# Editing a nanobody against D-dopachrome decarboxylase

The starting design is a 114-residue nanobody (VHH) that sits across two helical stretches of D-dopachrome decarboxylase from Panpulmonata. All structures and binding outcomes here are computer predictions, not measurements.

Target sequence: MPLCYLYTNKKESELKDGIESRIANVVAEVLGKPLERMIVTVVPNVRMFRRGNTEPTCTLEISAVGVFDAERNSTYSPTIKKLLQDELDLPAERCVIVYTDLDVNFVG

Starting nanobody: QVQLVESGGGLVQAEGSLRLSCLVSGDVDSIYIMGWYRQAPGKQREFVARIFFDGRTDYADSVRGRFTISKDNSKKTLYLQMGSLQPEDTAVYYCRLLSYTIYWGQGTQVTVSS

A model of the two together, with the target as the first chain:
Amino acid sequence: MPLCYLYTNKKESELKDGIESRIANVVAEVLGKPLERMIVTVVPNVRMFRRGNTEPTCTLEISAVGVFDAERNSTYSPTIKKLLQDELDLPAERCVIVYTDLDVNFVG
Amino acid sequence: QVQLVESGGGLVQAEGSLRLSCLVSGDVDSIYIMGWYRQAPGKQREFVARIFFDGRTDYADSVRGRFTISKDNSKKTLYLQMGSLQPEDTAVYYCRLLSYTIYWGQGTQVTVSS
Repeated sequence: MPLCYLYTNKKESELKDGIESRIANVVAEVLGKPLERMIVTVVPNVRMFRRGNTEPTCTLEISAVGVFDAERNSTYSPTIKKLLQDELDLPAERCVIVYTDLDVNFVG
Repeated sequence: QVQLVESGGGLVQAEGSLRLSCLVSGDVDSIYIMGWYRQAPGKQREFVARIFFDGRTDYADSVRGRFTISKDNSKKTLYLQMGSLQPEDTAVYYCRLLSYTIYWGQGTQVTVSS
């Protein structure tokens, strides 16, 4: 059950409709997980600081069972970062991806 | 609306070569992954090869070293160069595109005779 949280200091009105579904589609494909198991939450209008300022930025937190390690994460990141740049009109350096490996025994 | 049109299939003798093409038509702005899948009679559709927006490629073990995926962004065309073809490569080959949703082509038949 991949769990995605997108945080951004951009306003909700600046987000394109359907962003949740587009994130689900691309992340599911990249991780090799079923689309129907994707959970995506988008949280706009948050206060954020990054690289010395509060200019537009985002963080995508992705939690999943059994798909993350250093080598595989490096293969996922370029595609997912491109998606974030496309969705939010941000340069690559304003987009962060955080991967968290979940223990299946701690997922309800 | 987005359409994928495969071409280049046909009958070829074992050890022969074919080049498949997939033309992407329609208004698609973001293409993250393009790929080829195949389905032999009585079997499930299986992954063959994919190419990412940045040019990275992945191949199924059964075709690694024999098949080469490539794309031409200016022509909106995906290619699969298939070499050293064997009878077990016989299948319908489908083009697949990941944008903000998944698109499939209708497929092109590849038949490899012994």

Numbering runs sequentially along each chain, without an antibody scheme. In CDR1, Ser30 and Tyr32 hydrogen-bond to target Asp86, and the tyrosine lies against target Val26, Thr79, Lys82 and Leu83. In CDR2, Phe53 rests on target Pro78, Thr79 and Lys82, while Arg56 reaches target Thr75, Pro78 and Thr79. CDR3 covers the other helix: Arg96 forms a salt bridge with target Glu29, Leu98 touches target Val26 and Glu29, and Tyr100 meets target Arg22, Asn25 and Leu83.

Each step edits the parent, meaning the best design so far, and is judged against it. Residues belong to the nanobody unless marked as the target's.

## Step 1: p.Leu98Ile/p.Ile102Val

Both edits are in CDR3, where Leu98 touches target Val26 and Glu29 and Ile102 has no steady target contact. The pair is predicted to stabilize the complex and becomes the parent.

Ile98 rests on target Glu29, and Val102 reaches target Asn25. Framework Tyr37 gains a hydrogen bond to target Glu29, Phe52 meets target Val30, and Asp54 meets target Pro78. Tyr32 loses target Thr79, and the Tyr100 backbone loses its hydrogen bond to target Asn25. This suggests that the nanobody settles differently, though the step cannot credit either edit alone.

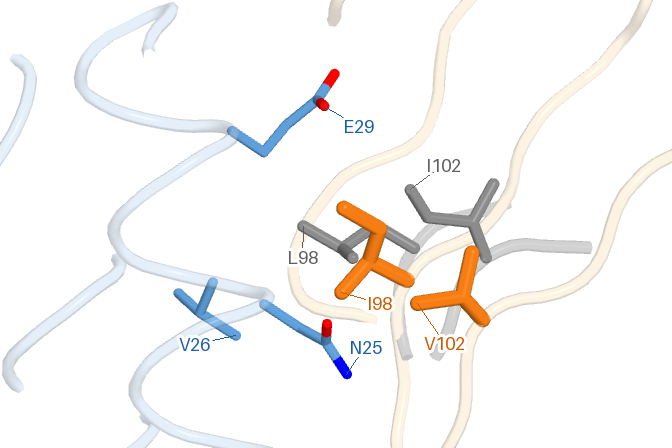
The p.Leu98Ile/p.Ile102Val edits near target Asn25, Val26 and Glu29, with old side chains gray, new ones orange and target residues blue. Each close-up shows one of several predicted models, with close polar atoms joined by dashes; the description keeps to bonds found in a majority of the models.

## Step 2: p.Tyr100Phe

Tyr100 in CDR3 leans on target Arg22, and this edit removes its hydroxyl. The predicted effect is neutral, so the parent stays. Phe100 keeps the same contact, which suggests that the hydroxyl adds little.

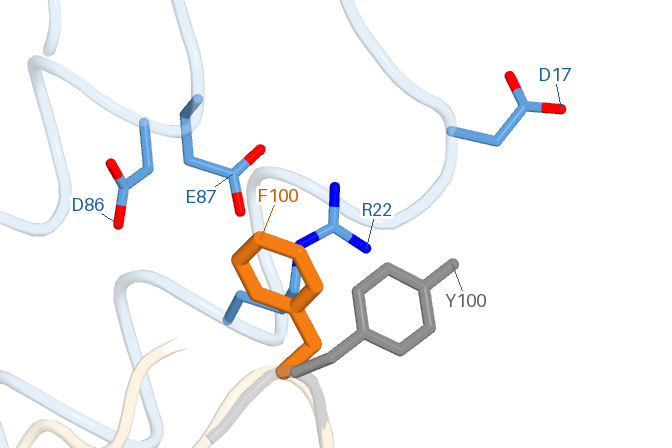
The p.Tyr100Phe edit with target Asp17, Arg22, Asp86 and Glu87.

## Step 3: p.Arg56Ile

In the parent, Arg56 of CDR2 touches target Thr75 and hydrogen-bonds to the side chain and backbone of target Ser74. Isoleucine is expected to help here and is carried forward.

Ile56 keeps only the contact with target Thr75. The lost hydrogen bonds may be worth little, since water competes for them and a flexible arginine must be held still to make them. The contacts alone do not explain the gain.

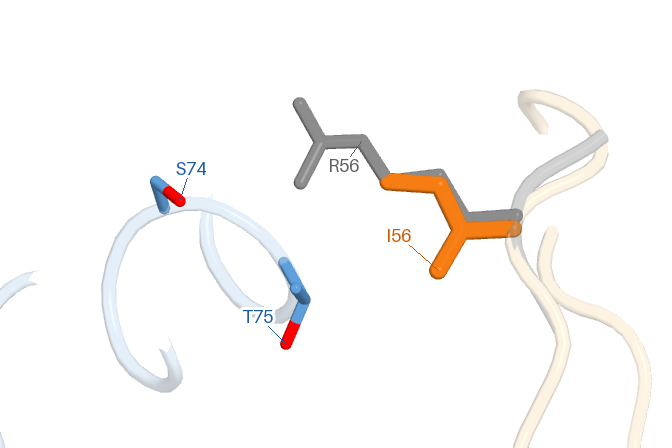
The p.Arg56Ile edit beside target Ser74 and Thr75.

## Step 4: p.Phe53Leu

Phe53 in CDR2 lies against target Thr79 and Lys82, and its backbone hydrogen-bonds to that threonine. The leucine variant is predicted to bind more weakly and is dropped.

Leu53 retains both partners and the backbone bond. The difference may lie in the quality of the fit, with a flat ring covering this helix surface better than a smaller, branched side chain.

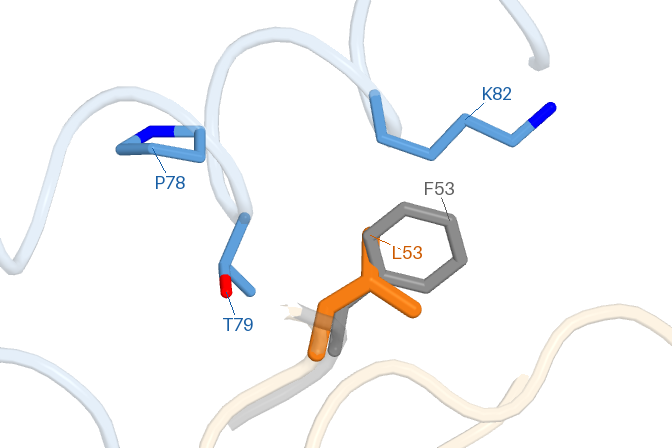
The p.Phe53Leu edit with target Pro78, Thr79 and Lys82.

## Step 5: p.Val102Gln

Val102 rests on target Asn25, and glutamine is longer and more polar. The edit is computed to be unfavorable, so valine stays. Gln102 only grazes target Asn25 and Leu35, apparently giving up a compact contact without finding a hydrogen bond in return.

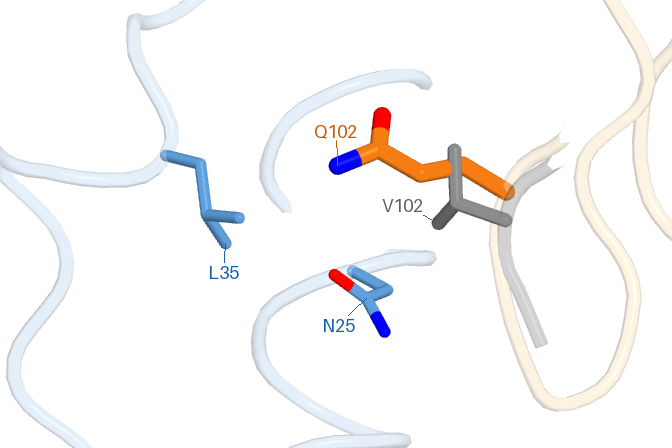
The p.Val102Gln edit near target Asn25 and Leu35.

## Step 6: p.Tyr32Phe

Tyr32 in CDR1 sits against target Val26, Lys82 and Leu83 and hydrogen-bonds to target Asp86. Removing its hydroxyl is predicted to destabilize the complex greatly, and the parent is kept.

Phe32 holds the ring contacts and adds target Thr79, but cannot bond to target Asp86. Arg50 trades its packing and salt bridge with target Glu29 for a hydrogen bond to the backbone of target Val30. Ile98 loses target Asn25, while the Tyr100 backbone bonds to it again. The hydroxyl probably anchors the pose, so its loss is felt across the interface.

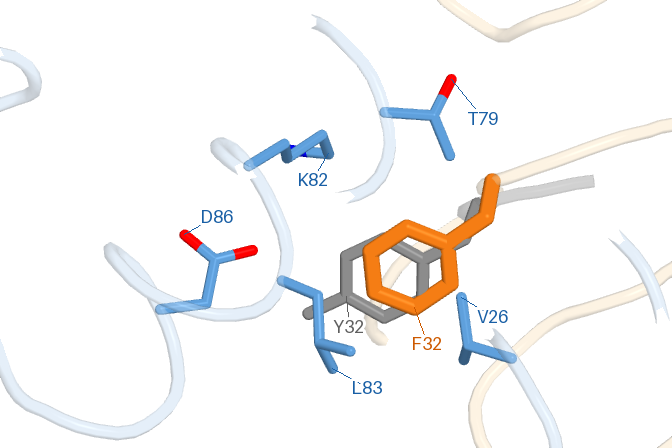
The p.Tyr32Phe edit among target Val26, Thr79, Lys82, Leu83 and Asp86.

## Step 7: p.Tyr32His/p.Phe53Val

Tyr32 spans the helices from target Val26 to Asp86, and Phe53 covers target Thr79 and Lys82. Shrinking both is expected to hurt badly, and neither edit is kept.

The variant has no reliably predicted placement, so its contacts cannot be read. Histidine may fall short of tyrosine's reach and valine may cover too little, but their effects cannot be separated.

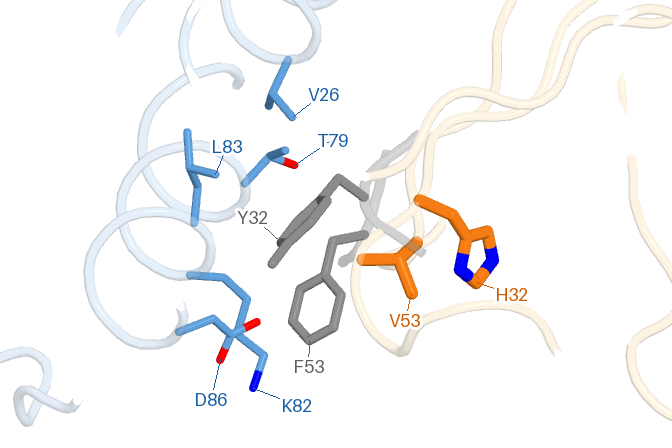
The p.Tyr32His/p.Phe53Val edits with target Val26, Thr79, Lys82, Leu83 and Asp86.

## Step 8: p.Ile33Pro

Ile33 in CDR1 touches both helices, at target Glu29, Val30 and Thr79. The predicted effect of proline is strongly negative, so isoleucine remains.

How this variant would sit is uncertain. Proline removes a backbone NH and restricts the chain, so it could both spoil the packing and displace neighboring Tyr32.

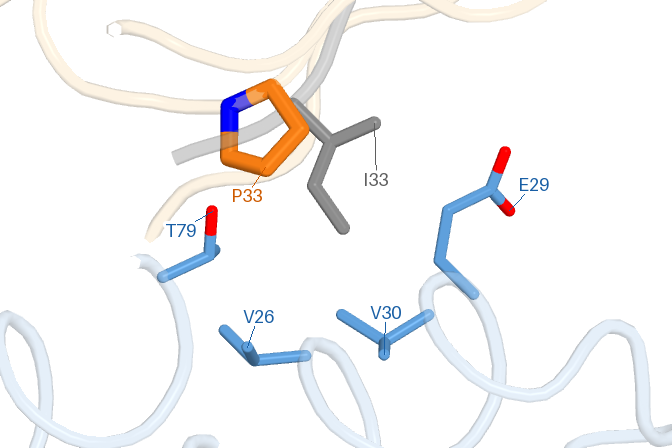
The p.Ile33Pro variant laid onto the parent's pose, with target Val26, Glu29, Val30 and Thr79.

## Step 9: p.Ile98Leu/p.Tyr100Ser

In this parent, Ile98 contacts target Asn25, Val26 and Glu29, and Tyr100 leans on target Arg22. The pair is computed to be unfavorable and is set aside.

Leu98 keeps the same partners, while Ser100 hardly reaches target Arg22. Ile33 loses target Val30, Val102 loses target Asn25, and Tyr37 loses its hydrogen bond to target Glu29. The interface seems to loosen beyond the edited sites, and either edit could contribute.

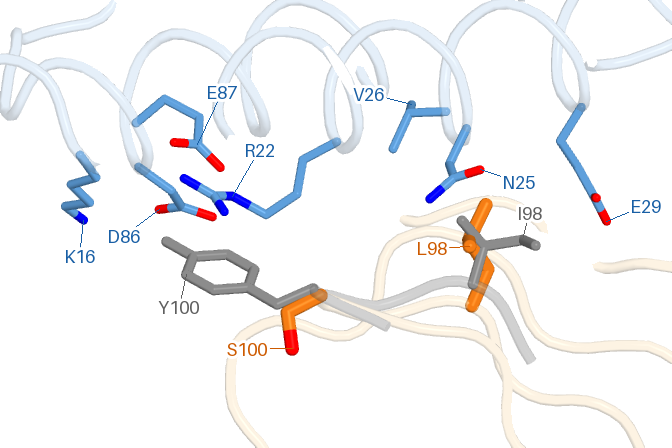
The p.Ile98Leu/p.Tyr100Ser edits with target residues including Arg22, Asn25, Val26 and Glu29.

## Step 10: p.Ile56Met

Ile56 touches target Thr75, and methionine offers a longer, unbranched hydrophobic chain. Predicted binding is essentially unchanged, so isoleucine stays. Met56 makes the same contact, and Ile33 picks up target Val26. Position 56 appears tolerant of shape.

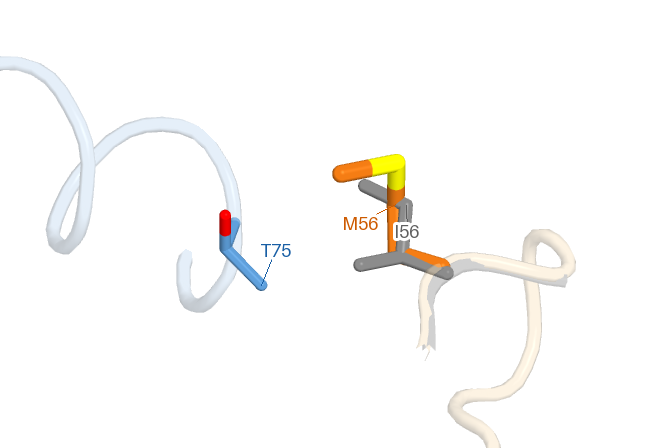
The p.Ile56Met edit beside target Thr75.

## Step 11: p.Ile98Tyr

This edit puts an aromatic ring where Ile98 meets target Asn25, Val26 and Glu29. The variant is predicted to bind far more weakly and is discarded. No dependable pose emerges, but a plausible reason is that tyrosine is too bulky for the space against this helix.

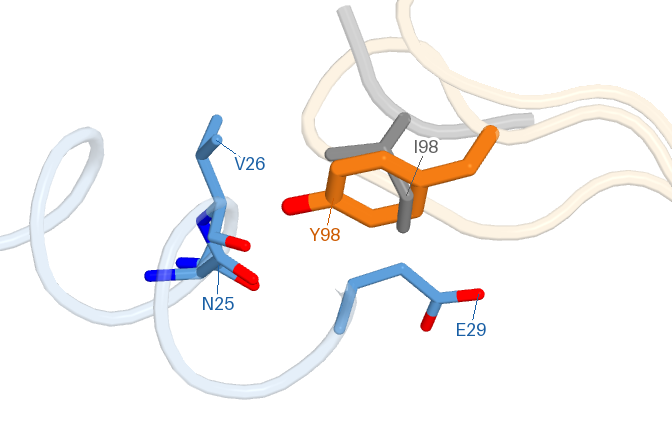
The p.Ile98Tyr edit with target Asn25, Val26 and Glu29.

## Step 12: p.Tyr100Asp

The ring of Tyr100, which lies on target Arg22, gives way to a short acidic side chain. The predicted effect is positive, and Asp100 joins the parent.

Asp100 makes only glancing contact with target Arg22, while Ile33 gains target Val26. Longer-range attraction to target Arg22 and Lys16 may contribute, which would fit the neutral result for uncharged phenylalanine. No salt bridge appears, however, and target Asp86 and Glu87 are also in the area, so this explanation is tentative.

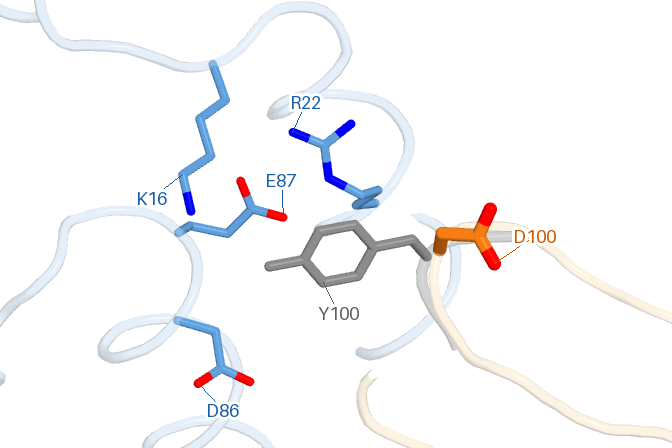
The p.Tyr100Asp edit with target Lys16, Arg22, Asp86 and Glu87.

## Step 13: p.Ile98Leu

Ile98, still against target Asn25, Val26 and Glu29, returns to leucine with no accompanying edit. This is predicted to destabilize the complex severely, so isoleucine is retained.

Leu98 touches the same residues, but Ile33 loses target Val26, Val30 and Thr79. The two isomers differ only in where they branch. Isoleucine's branch next to the backbone probably gives a fit that also lets CDR1 lie close to the target.

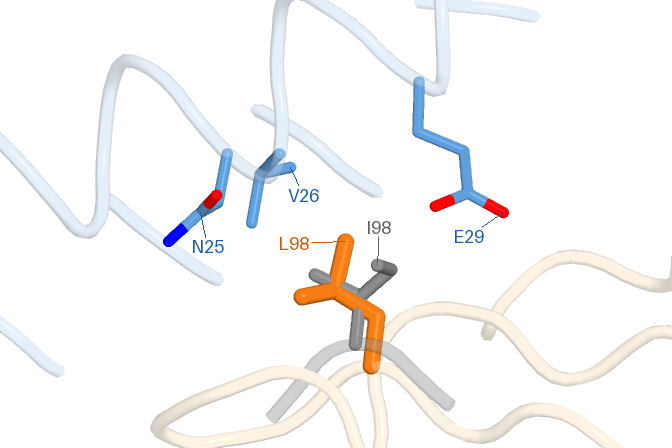
The p.Ile98Leu edit against target Asn25, Val26 and Glu29.

## Step 14: p.Ser30Arg

Ser30 in CDR1 hydrogen-bonds to target Asp86. Replacing it with arginine is computed to make little difference, and the parent stands.

Arg30 rests against target Asp86 and forms a salt bridge with it, but also approaches the positive charge of target Lys82. Ile33 loses target Val26. The gains and costs may cancel.

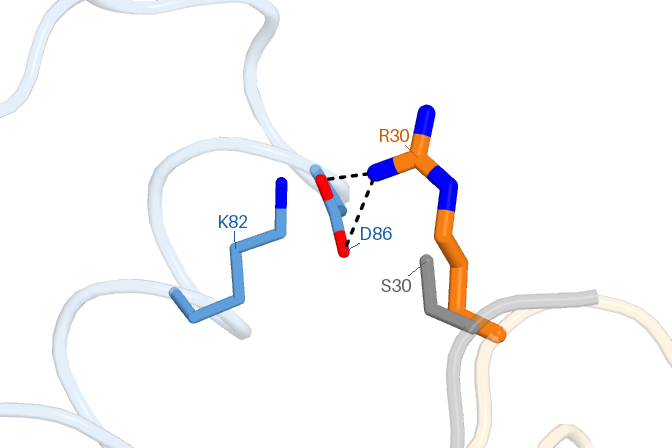
The p.Ser30Arg edit near target Lys82 and Asp86.

## Step 15: p.Asp54Pro

Asp54 in CDR2 touches target Pro78. Proline is expected to hurt here and is not kept. Pro54 preserves that contact, so the contacts do not explain the result; the loop may need a backbone shape that proline disfavors.

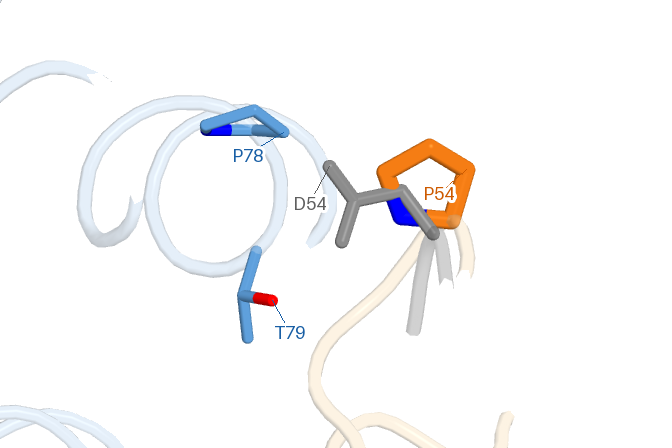
The p.Asp54Pro edit beside target Pro78 and Thr79.

## Step 16: p.Ser30Arg/p.Ile98Leu

Ser30 bonds to target Asp86, while Ile98 sits on target Asn25, Val26 and Glu29. Editing both is computed to be highly unfavorable, leaving the parent in place.

Arg30 makes its salt bridge to target Asp86, and Leu98 keeps isoleucine's partners. However, Ile33 loses target Val26 and Thr79, and Val102 loses target Asn25. Since steps 13 and 14 test each edit alone on this parent, leucine is the likely cause.

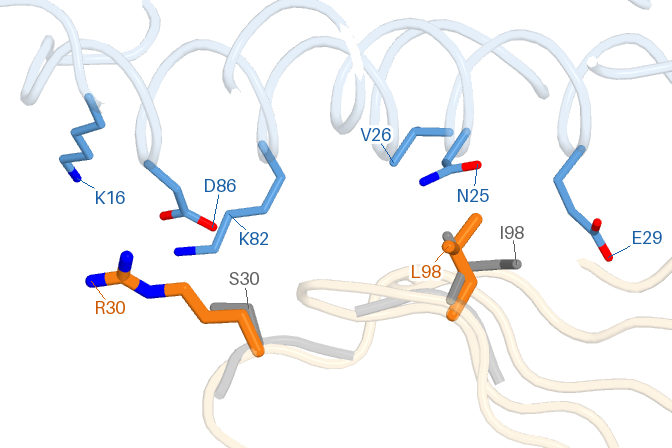
The p.Ser30Arg/p.Ile98Leu edits with target Lys16, Asn25, Val26, Glu29, Lys82 and Asp86.

## Step 17: p.Tyr32Gln

Tyr32 combines a hydrogen bond to target Asp86 with packing against target Val26, Lys82 and Leu83. With glutamine there, the nanobody is predicted to bind much more weakly, so tyrosine stays.

The variant cannot be placed with confidence. Glutamine can form hydrogen bonds, but it presumably lacks the reach and broad, rigid surface that this site uses.

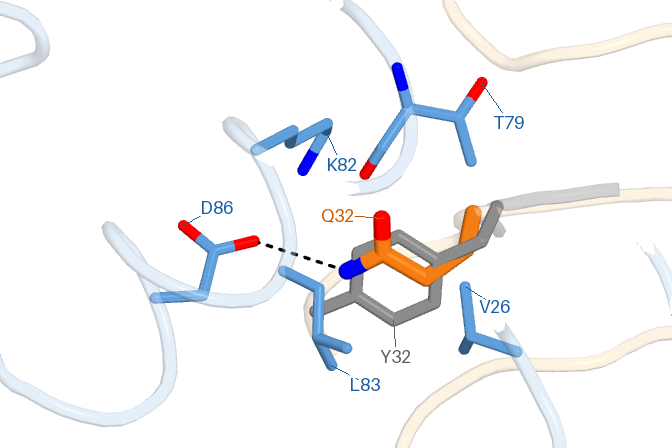
The p.Tyr32Gln edit among target Val26, Thr79, Lys82, Leu83 and Asp86.

## Step 18: p.Ser30Arg/p.Ile56Arg

Arginines replace Ser30, which bonds to target Asp86, and Ile56, which touches target Thr75. The pair is expected neither to help nor to hurt appreciably, and the parent is unchanged.

Arg30 contacts target Asp86 without a salt bridge and lies near the like charge of target Lys16. Arg56 touches target Thr75 and hydrogen-bonds to its backbone and to target Thr79. These bonds differ from those given up in step 3, so isoleucine's advantage over arginine seems to depend on the surrounding design.

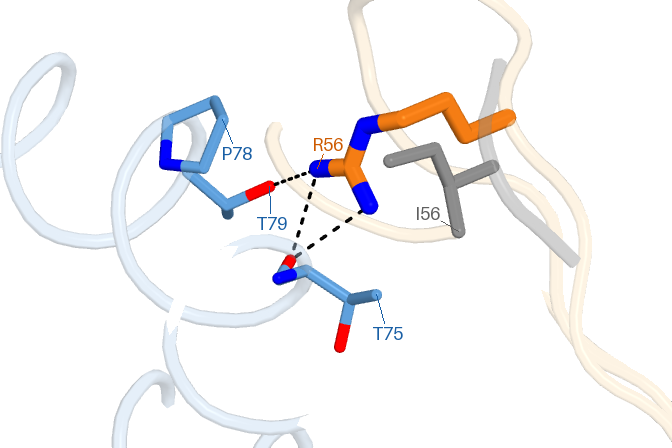
The p.Ile56Arg edit with target Thr75, Pro78 and Thr79.

## Step 19: p.Tyr32Asp/p.Phe53Asn

Small polar residues replace Tyr32, which meets target Val26, Lys82, Leu83 and Asp86, and Phe53, which covers target Thr79 and Lys82. The predicted effect is strongly negative, and the pair is dropped.

There is no trustworthy pose to inspect. Losing both rings probably strips away much of the packing, and Asp32 could repel target Asp86, though neither edit is isolated.

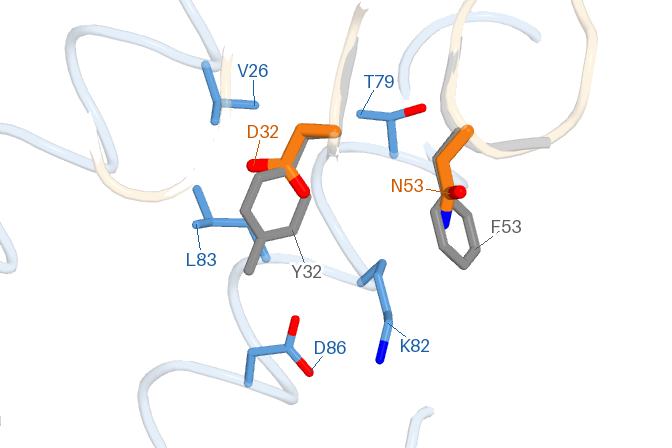
The p.Tyr32Asp/p.Phe53Asn variant laid onto the parent's pose, with target Val26, Thr79, Lys82, Leu83 and Asp86.

## The resulting design: p.Arg56Ile/p.Leu98Ile/p.Tyr100Asp/p.Ile102Val

The best design overall is the parent from step 12, which also carries the edits of steps 1 and 3. It is predicted to bind far more tightly than the start, and its interface is modelled with confidence.

Final nanobody: QVQLVESGGGLVQAEGSLRLSCLVSGDVDSIYIMGWYRQAPGKQREFVARIFFDGITDYADSVRGRFTISKDNSKKTLYLQMGSLQPEDTAVYYCRLISDTVYWGQGTQVTVSS

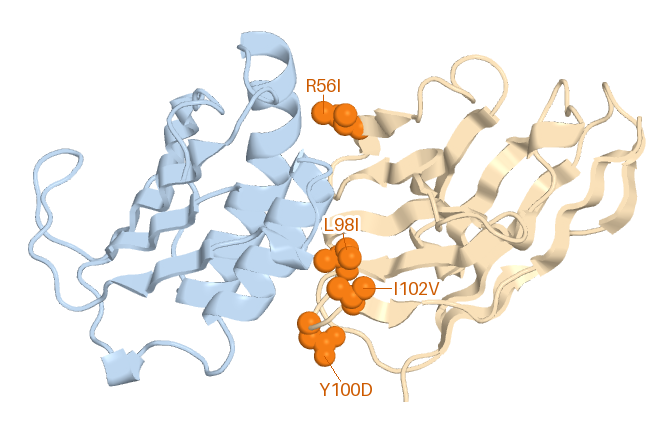
The whole final complex, with the target pale blue, the nanobody pale orange and side chains that differ from the start as orange spheres.

## What this target wants from a binder

The predictions favor close packing across both helices, with polar partners for the target's acidic residues. Position 32 wants tyrosine, with its ring on target Val26, Lys82 and Leu83 and its hydroxyl on target Asp86. Ile33 bridges the helices, Phe52 meets target Val30 and Thr75, and position 53 prefers phenylalanine over target Thr79 and Lys82. Tyr37, Arg50 and Arg96 surround target Glu29 with hydrogen bonds and salt bridges, although no edit tests them directly.

In CDR3, the predictions favor isoleucine at 98, compact valine over glutamine at 102, and aspartate over an aromatic ring at 100. Positions 30 and 56 are more permissive, and an added salt bridge at 30 brings no predicted gain.

The edits to avoid, by these predictions, are removing the hydroxyl or ring of Tyr32, shrinking Phe53, placing proline at 33 or 54, and putting leucine or tyrosine at 98. A replacement can keep all its own contacts while costing another loop its grip, so check the whole interface after each edit.